Interviewer: An arginine on a helix of the target stands out at this site, near a phenylalanine and the chain's tail. The target is a gammaproteobacterial molybdopterin synthase sulfur carrier subunit: MIKVLFFGRLGDIAGAEERKVSVPEQVRTVDDLRQLLGEDGEALAKALNEPQVMVAVNQDLVEWDHVFEDEDEVAFLPPVTGG

The starting binder is an antibody Fv: VH: QVQLVQSGAEVKKPGASVKVSCKASGYTFTRYFISWVRQAPGQGLEWMGVIVGKIPLHYAQKLQGRVTMTTDTSTSTAYMELRSLRSDDTAVYYCARDTKYALDVWGQGTTVTVSS VL: DIQMTQSPSSLSASVGDRVTITCRASEDISDYLSWYQQKPGKAPKLLIYAADKLQTGVPSRFSGSGSGTDFTLTISSLQPEDFATYYCQQDYSPITFGQGTKLEIK

Modelled complex:
């Protein structure tokens, strides 16, 4: 189980500010998690894949290839800079 | 009730630095953004930057290199430090909680006067 | 940066009047617009968010409308306590504010 936080506008698109997610064994990186969450619908998939979206694990910014661990808090942060 | 309480007024000389505090209560501090906004006498509002938890996300380009935003999450307190002060940095400095769409709760403001 | 232009810069009106203030964005910002009221010596207060949604505790005489680039704040029946400066603000990109509209009571 991991905790997923959707900040700002991402929360409206996801339908929640927070989710608890059971993660399949093959989902290891935060990029894998982004793709898994995007299976919920095209709006969320598009939003999470915008180039300036950032990801944090336990309040530290990470690269998309970061491997998260069980019980981690993964936060998706919307772009705060325009185009 | 959600509340942001800022540190007191400051008088500084050009070239000095100022660090303004903003203590939050009544909500989960790490779940919301904090924006800093300033207002020079008789002027409009100028956004300075935004931080969430320990992550400074963006500073206004005009202030890049002179501003640092930090937090102490154990005390639910945000800080804004402005270095190399100039007379045109004289302003009221506000912290504000950012929700999904708006700055819904504001601190009372901190007057910083920079005079030679 | 997205420029927000308010109109008018100032106006005078009487108690009971209907007042309209406009805000124009230099780019399409969808509905990522909010309105604030600021009285002298006080912090701004949120009135309207998401272009047309009334913040909790704000009197129903305040309303917002618009989407895209053109937005309007309306006060349906002006009260003496509405003397203030009003700002629009976009949050589609790095936050920018309109230059303000000063409302004076005749």
């Amino acid at each position: 189980m991991i905790k997923v936080l959707f900040f700002g506008r991402l929360g409206d698109i996801a339908g929640a500010e927070e989710r608890k997610v059971s993660v399949p064994e093959q989902v290891r990186t935060v990029d894998d998690l982004r793709q898994l969450l995007g299976e919920d619908g095209e709006a969320l998939a598009k939003a999470l894949n915008e180039p300036q979206v950032m990801v944090a694990v336990n309040q530290d910014l990470v690269e998309w290839d970061h491997v998260f661990e069980d019980e981690d808090e993964v936060a998706f942060l919307p772009p705060v800079t325009g185009g | 009730q959600v509340q942001l309480v800022q540190s007191g007024a400051e008088v500084k000389k050009p070239g000095a630095s100022v660090k303004v505090s903003c203590k939050a209560s009544g909500y989960t501090f790490t779940r919301y953004f904090i924006s800093w906004v300033r207002q020079a006498p008789g002027q409009g509002l100028e956004w300075m930057g935004v931080i969430v938890g320990k992550i400074p996300l963006h500073y206004a380009q005009k202030l890049q290199g002179r501003v640092t935003m930090t937090t102490d999450t154990s005390t639910s307190t945000a800080y804004m430090e402005l270095r190399s002060l100039r007379s045109d940095d004289t302003a009221v400095y506000y912290c504000a909680r950012d929700t999904k769409y708006a700055l819904d709760v504001w601190g009372q403001g901190t007057t910083v006067t920079v005079s030679s | 940066d997205i420029q927000m232009t308010q109109s008018p810069s100032s106006l005078s009106a009487s108690v009971g009047d209907r007042v309209t203030i406009t805000c124009r964005a230099s780019e399409d910002i969808s509905d990522y617009l909010s309105w604030y009221q600021q009285k002298p010596g006080k912090a701004p207060k949120l009135l309207i968010y998401a272009a047309d949604k009334l913040q909790t505790g704000v009197p129903s005489r305040f309303s917002g409308s618009g989407s895209g680039t053109d937005f309007t704040l309306t006060i349906s029946s002006l009260q003496p306590e509405d003397f203030a400066t009003y700002y629009c603000q976009q949050d589609y990109s790095p936050i920018t504010f309109g230059q303000g509209t000063k409302l004076e009571i005749k």

How should I read what follows?

Designer: Every structure and effect on binding is computed, not measured. Numbering runs sequentially along each chain. Heavy and light residues are the binder's, and each step is compared with the best design so far.

Interviewer: Does heavy p.Arg31Phe damage the interface?

Designer: Yes, predicted binding suffers. Heavy Arg31, in CDR-H1, rests on target Leu5 and forms a salt bridge with Glu18, despite the like charge of nearby Lys3. The phenylalanine variant cannot be placed reliably. Losing the salt bridge is a plausible cause.

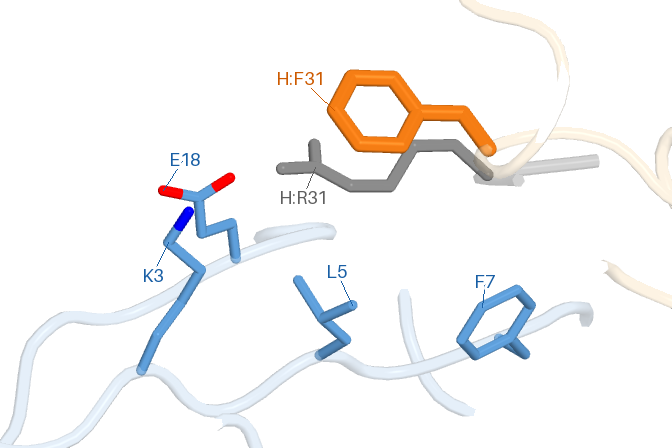
Heavy p.Arg31Phe overlaid on the earlier pose, with the old side chain gray, the new one orange and target Lys3, Leu5, Phe7 and Glu18 blue. Here and below, any dashes link polar atoms that lie close in one sampled model; the description keeps to bonds found in a majority of the models.

Interviewer: True or false: heavy p.Arg31Leu with light p.Asp91Thr favors binding.

Designer: False; the pair is predicted to disfavor it. Leucine cannot pair with target Glu18, and threonine removes a CDR-L3 negative charge that grazes target Arg9. The pose is uncertain, and either change could be responsible.

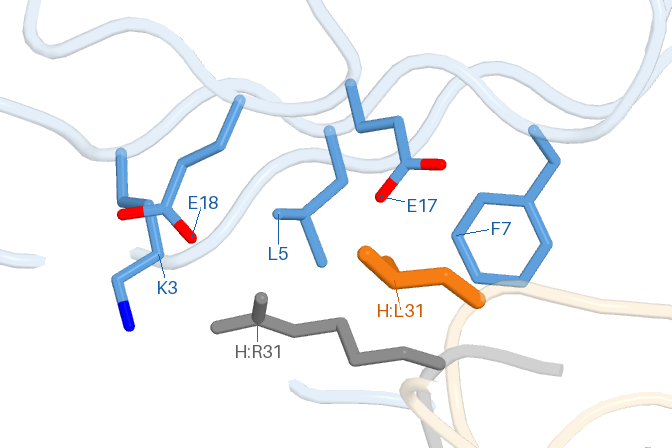
Heavy p.Arg31Leu near target Leu5 and Glu18.

Interviewer: How would you characterize heavy p.Pro56Val and p.His58Tyr with light p.Pro94Ser?

Designer: Improved binding, as modelled, so all three carry forward. Heavy 56, in CDR-H2, makes no lasting contact either way. Heavy His58 and light Pro94 lie against target Val80 and Thr81, while their replacements only brush the tail, reaching Gly82. These lighter contacts don't explain the gain.

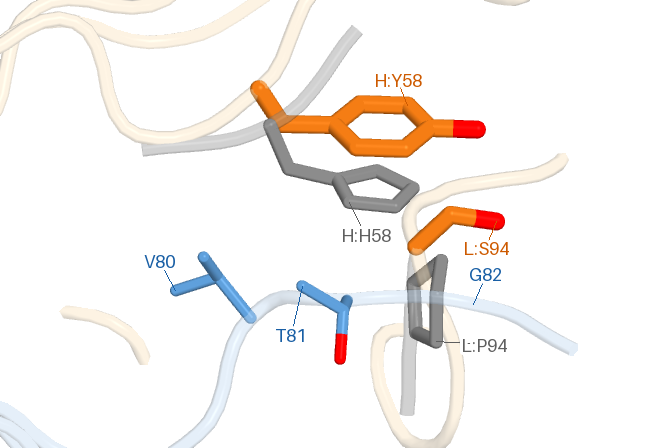
Light p.Pro94Ser and heavy p.His58Tyr beside target Val80, Thr81 and Gly82.

Interviewer: If the best design so far acquires heavy p.Arg31Lys and p.Tyr101Asn, which way does binding move?

Designer: Sharply downward, the prediction says. Heavy Tyr101, in CDR-H3, lies against target Arg9 and Asp12 and hydrogen-bonds to Asp12. Asparagine probably cannot match that reach or surface. Lysine keeps the charge at heavy 31, but with no dependable pose, I can't say whether it still meets Glu18.

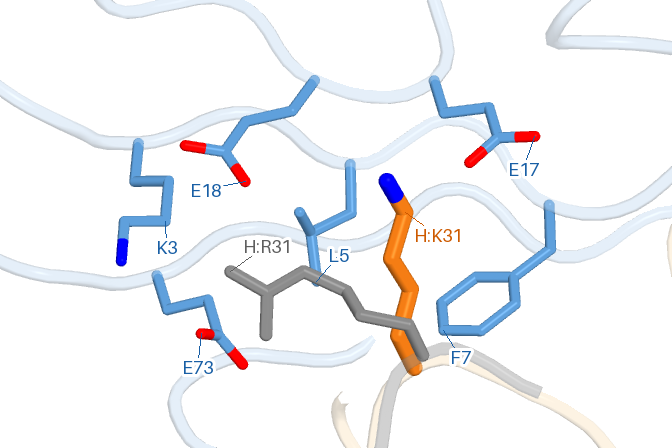
Heavy p.Arg31Lys overlaid on the earlier pose, near target Lys3, Leu5 and Glu18.

Interviewer: I'm tempted to drop heavy p.Val52Ala, p.Gly53Glu and p.Tyr58Arg. Would I miss a better binder?

Designer: No, expected binding falls steeply. In CDR-H2, Val52 covers target Phe7, Gly53 skims Gln59 and Tyr58 skims the tail. No trustworthy pose emerges for the variant. Alanine may leave Phe7 less covered, or glutamate may crowd the glycine's space, but the effects aren't separable.

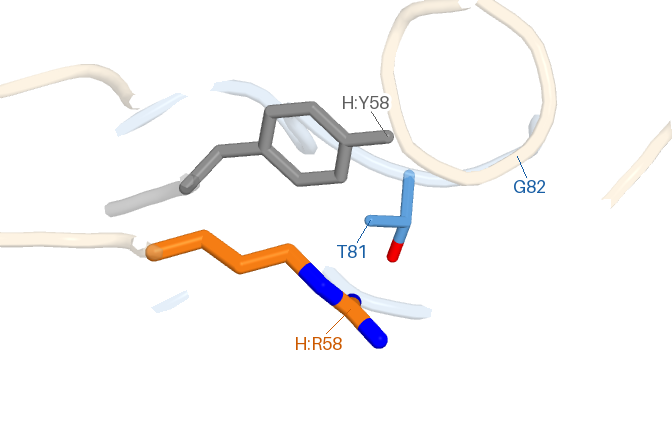
Heavy p.Tyr58Arg beside target Thr81 and Gly82.

Interviewer: Does heavy p.Tyr101Arg with light p.Tyr32Ser improve binding, or is it a liability?

Designer: It's a predicted liability. Both tyrosines lean on target Arg9, the light one from CDR-L1, and neither replacement keeps a stable contact. Even the new arginine fails to engage target Asp12. Aromatic faces suit an arginine's flat guanidinium group, which may be what is missing.

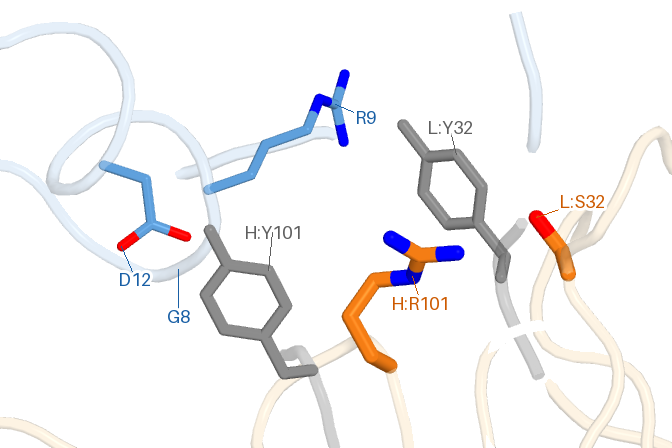
Heavy p.Tyr101Arg and light p.Tyr32Ser around target Arg9 and Asp12.

Interviewer: Do heavy p.Leu57Phe and p.Tyr101Leu with light p.Asp31Asn harm the interface?

Designer: Yes, modelled binding suffers badly. Heavy Leu57 sits against target Val80, and light Asp31 forms a salt bridge with Arg9. The variant adds bulk at the former, neutralizes the latter and loses the hydroxyl that bonds to target Asp12. Its placement is too uncertain to single out a cause.

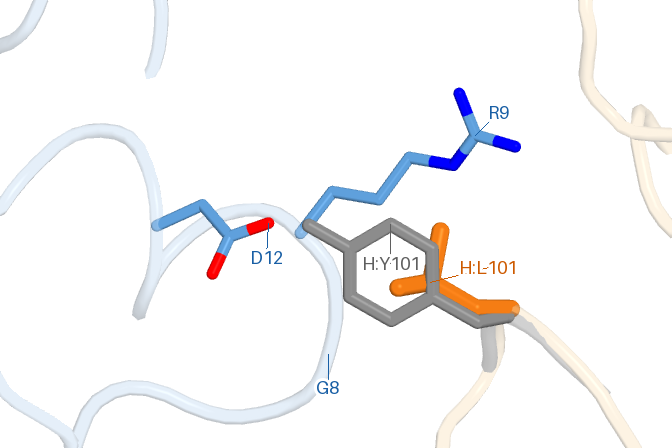
Heavy p.Tyr101Leu overlaid on the earlier pose, near target Arg9 and Asp12.

Interviewer: True or false: heavy p.Tyr101Ile alone favors binding.

Designer: False; predicted binding weakens, with no reliable pose. This step isolates the tyrosine. Isoleucine offers neither a ring for target Arg9 nor a hydrogen bond for Asp12, so hydrophobicity alone seems insufficient.

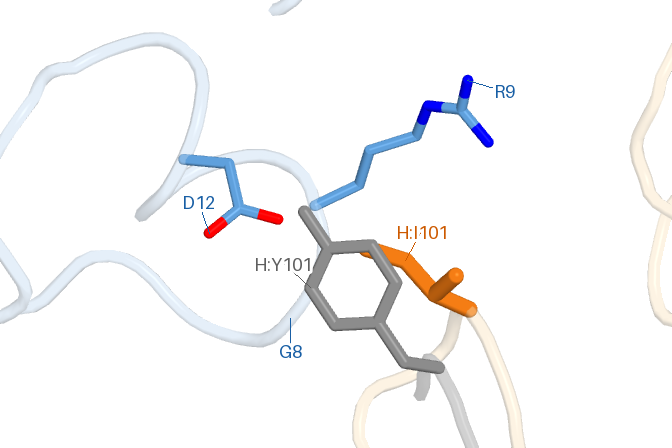
Heavy p.Tyr101Ile near target Gly8, Arg9 and Asp12.

Interviewer: What is the outcome of heavy p.Thr28Ile with p.Lys100Leu?

Designer: Computed binding improves, and both stay. Heavy 28, in CDR-H1, holds no contact before or after. Heavy Lys100, in CDR-H3, begins with salt bridges to target Asp12 and Glu17, but by now just rests on Gly8 and Pro78. Leucine keeps those contacts and adds Phe7 and Val80. Better nonpolar fit may help, as may removing a positive charge near Arg9, though neither substitution is isolated.

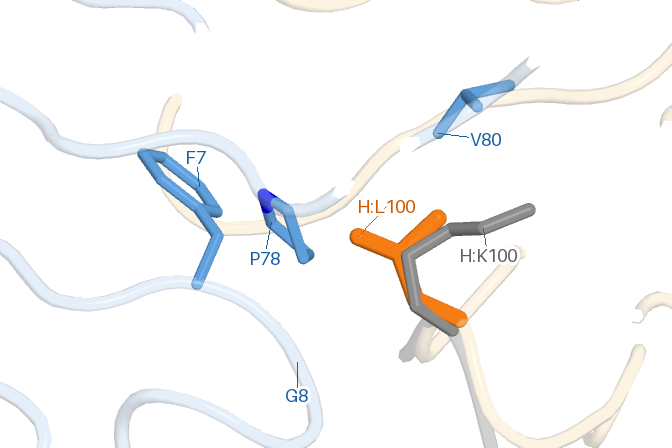
Heavy p.Lys100Leu among target Phe7, Gly8, Pro78 and Val80.

Interviewer: Suppose we add light p.Ser93Pro and p.Ser94Asn. Where does binding go?

Designer: Far downward, by prediction. In the best design so far, both CDR-L3 serines hydrogen-bond to target Thr81, Ser94 backbone to backbone. Proline lacks a hydrogen-bond donor and constrains the loop, which could disturb both links. The variant has no credible pose to confirm that.

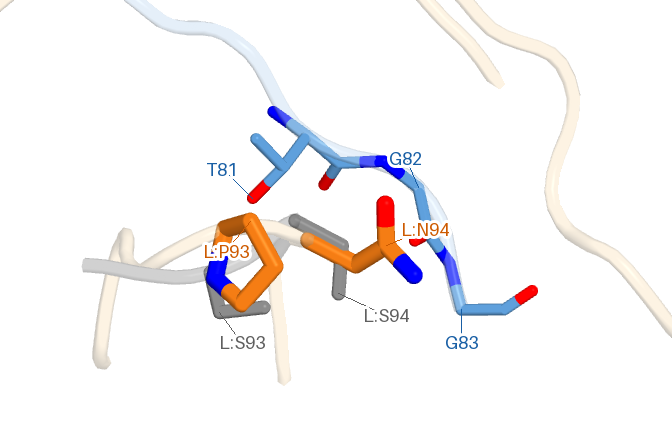
Light p.Ser94Asn and p.Ser93Pro overlaid on the earlier pose, beside target Thr81, Gly82 and Gly83.

Interviewer: Would skipping heavy p.Tyr58His with p.Tyr101Ser cost me a better binder?

Designer: No, expected binding declines. Heavy 58 shifts its contact from target Gly82 to Thr81, and heavy Thr30 gains one with Gln59. Serine at heavy 101, however, loses hold of target Arg9 and Asp12. That loss likely matters, given the isoleucine result.

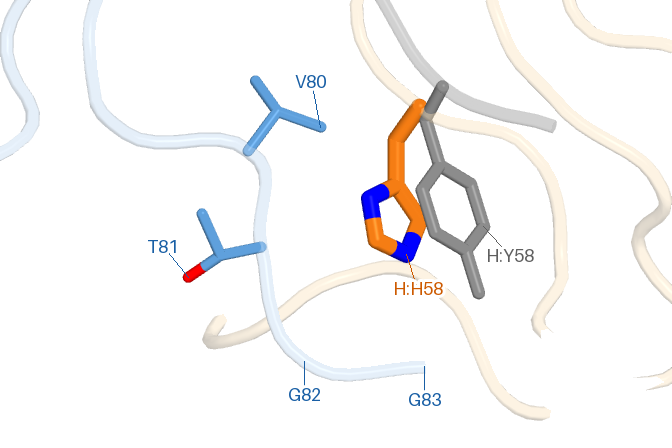
Heavy p.Tyr58His beside target Thr81 and Gly82.

Interviewer: Are heavy p.Lys54Thr and p.Tyr58Lys a help or a liability?

Designer: A liability, in the models. In CDR-H2, Lys54 grazes target Gln59 and Asp60, and Tyr58 rests on Gly82. Their replacements hydrogen-bond to the backbones of Gln59 and Gly82, respectively, and light Ser93 gains a bond to Thr81's backbone. But heavy Leu100 loses its packing with target Phe7, and heavy Tyr101 with Asp12. Peripheral hydrogen bonds apparently don't repay looser central packing.

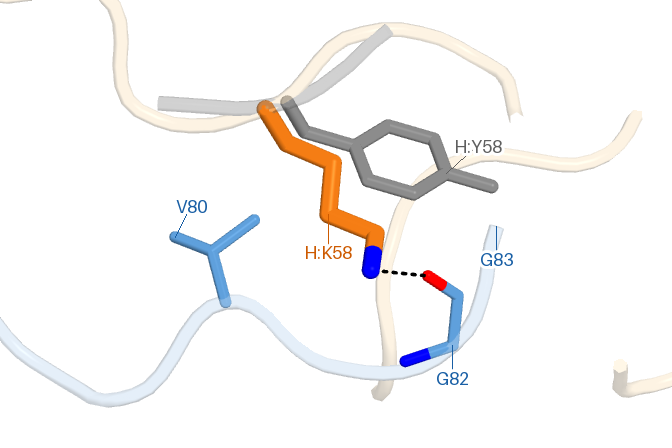
Heavy p.Tyr58Lys near target Val80, Gly82 and Gly83.

Interviewer: Does heavy p.Tyr32Ser with p.Leu100Asp damage the interface?

Designer: No, it is predicted to benefit binding, and both carry forward. Heavy Asp100 gives up target Phe7 and Val80 but keeps Gly8 and Pro78. It also meets Arg9 through packing, a salt bridge and hydrogen bonds involving both backbones. Light Asp91 replaces light Asp31 in bridging to Arg9, and heavy Phe33 gains target Pro78. Heavy 32, in CDR-H1, still skims Phe7 but no longer Glu17. Charge pairing around Arg9 is the likeliest explanation, though the serine may contribute.

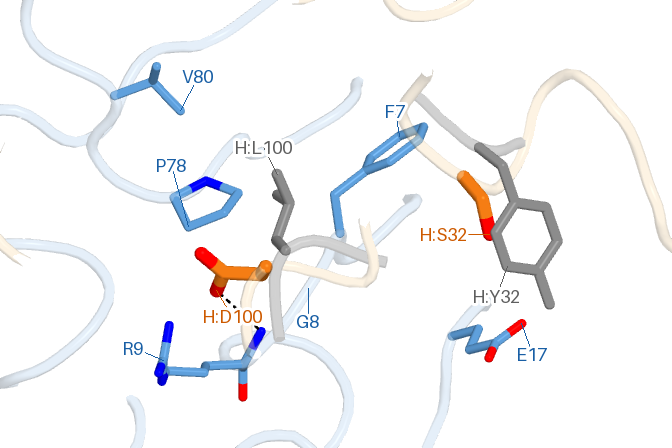
Heavy p.Leu100Asp and p.Tyr32Ser near target Phe7, Gly8, Arg9 and Pro78.

Interviewer: True or false: light p.Asp91Ala favors binding.

Designer: False; modelled binding drops. The salt bridge to target Arg9 gives way to a hydrogen bond from the alanine's backbone. Heavy Asp100 loses its own backbone bond to Arg9, while heavy Phe33 and Lys54 slip off target Leu77 and Gln59. The aspartate seems to help organize the contacts around Arg9.

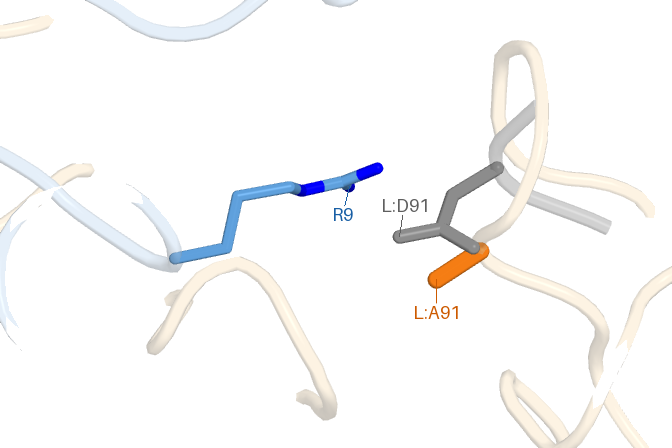
Light p.Asp91Ala beside target Arg9.

Interviewer: How would you describe the effect of heavy p.Leu103Phe?

Designer: Predicted binding is about unchanged, so leucine stays. Neither side chain at this CDR-H3 position keeps contact with the target, which fits the flat result.

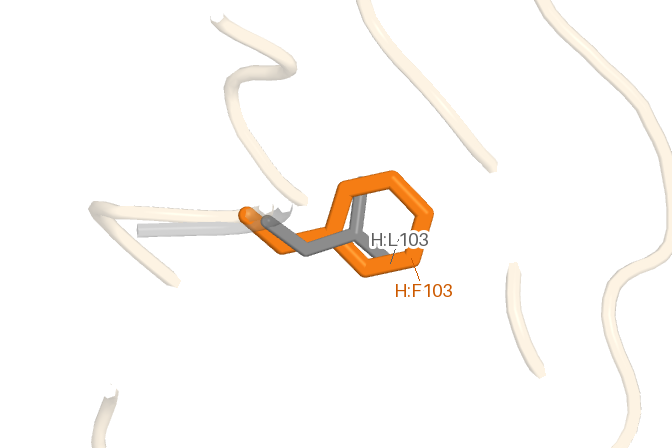
Heavy p.Leu103Phe, with no target residue close enough to draw.

Interviewer: And if the best design so far acquires light p.Ile95His, which way does binding move?

Designer: Upward, according to the prediction, so it is kept. Neither residue at this CDR-L3 position holds a target contact, and heavy Phe33 and Lys54 lose theirs with target Leu77 and Gln59. The contacts don't explain the gain.

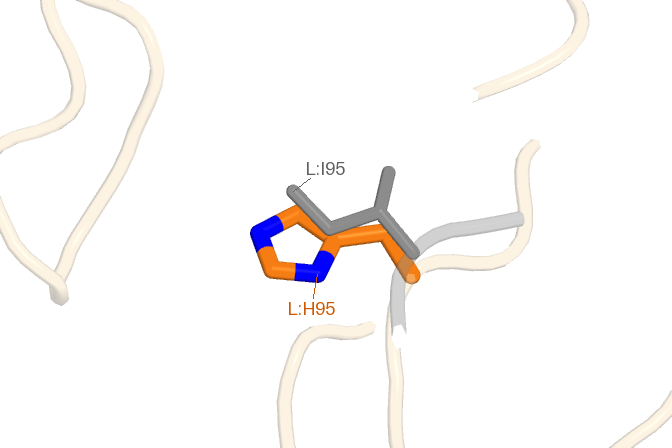
Light p.Ile95His, with no target residue close enough to draw.

Interviewer: Which design is best overall?

Designer: That one, with a confidently modelled interface and predicted binding far better than at the start. It carries heavy p.Thr28Ile, p.Tyr32Ser, p.Pro56Val, p.His58Tyr and p.Lys100Asp, reached through leucine, plus light p.Pro94Ser and p.Ile95His.

Its sequence is: VH: QVQLVQSGAEVKKPGASVKVSCKASGYIFTRSFISWVRQAPGQGLEWMGVIVGKIVLYYAQKLQGRVTMTTDTSTSTAYMELRSLRSDDTAVYYCARDTDYALDVWGQGTTVTVSS VL: DIQMTQSPSSLSASVGDRVTITCRASEDISDYLSWYQQKPGKAPKLLIYAADKLQTGVPSRFSGSGSGTDFTLTISSLQPEDFATYYCQQDYSSHTFGQGTKLEIK

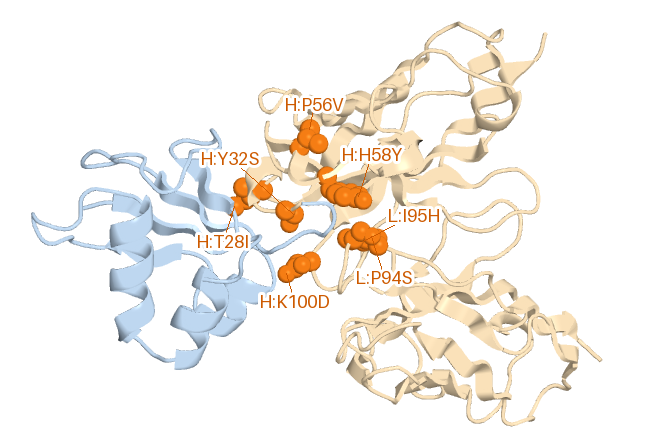
The final complex, with the target pale blue, the binder pale orange and side chains that differ from the start as orange spheres.

Interviewer: So what does this target want from a binder?

Designer: The predictions favor surrounding target Arg9 with acids and aromatic rings: aspartates at heavy 100 and light 91, and tyrosines at heavy 101 and light 32. Heavy Tyr101 also bonds to target Asp12, and every variant replacing it fares worse. The same holds for heavy Arg31, which pairs with target Glu18.

The rest is largely nonpolar. Heavy Phe33 and Val52 cover target Phe7, heavy Ile55 meets Gln59 and Leu61, and heavy Val50, Leu57 and Tyr58 gather on Val80. Those preferences are less certain, since none of these positions is changed alone.

The predictions argue against stripping charges or rings from around Arg9, removing the partner of Glu18, replacing the light serines near Thr81 together, or trading central packing for hydrogen bonds at the edge.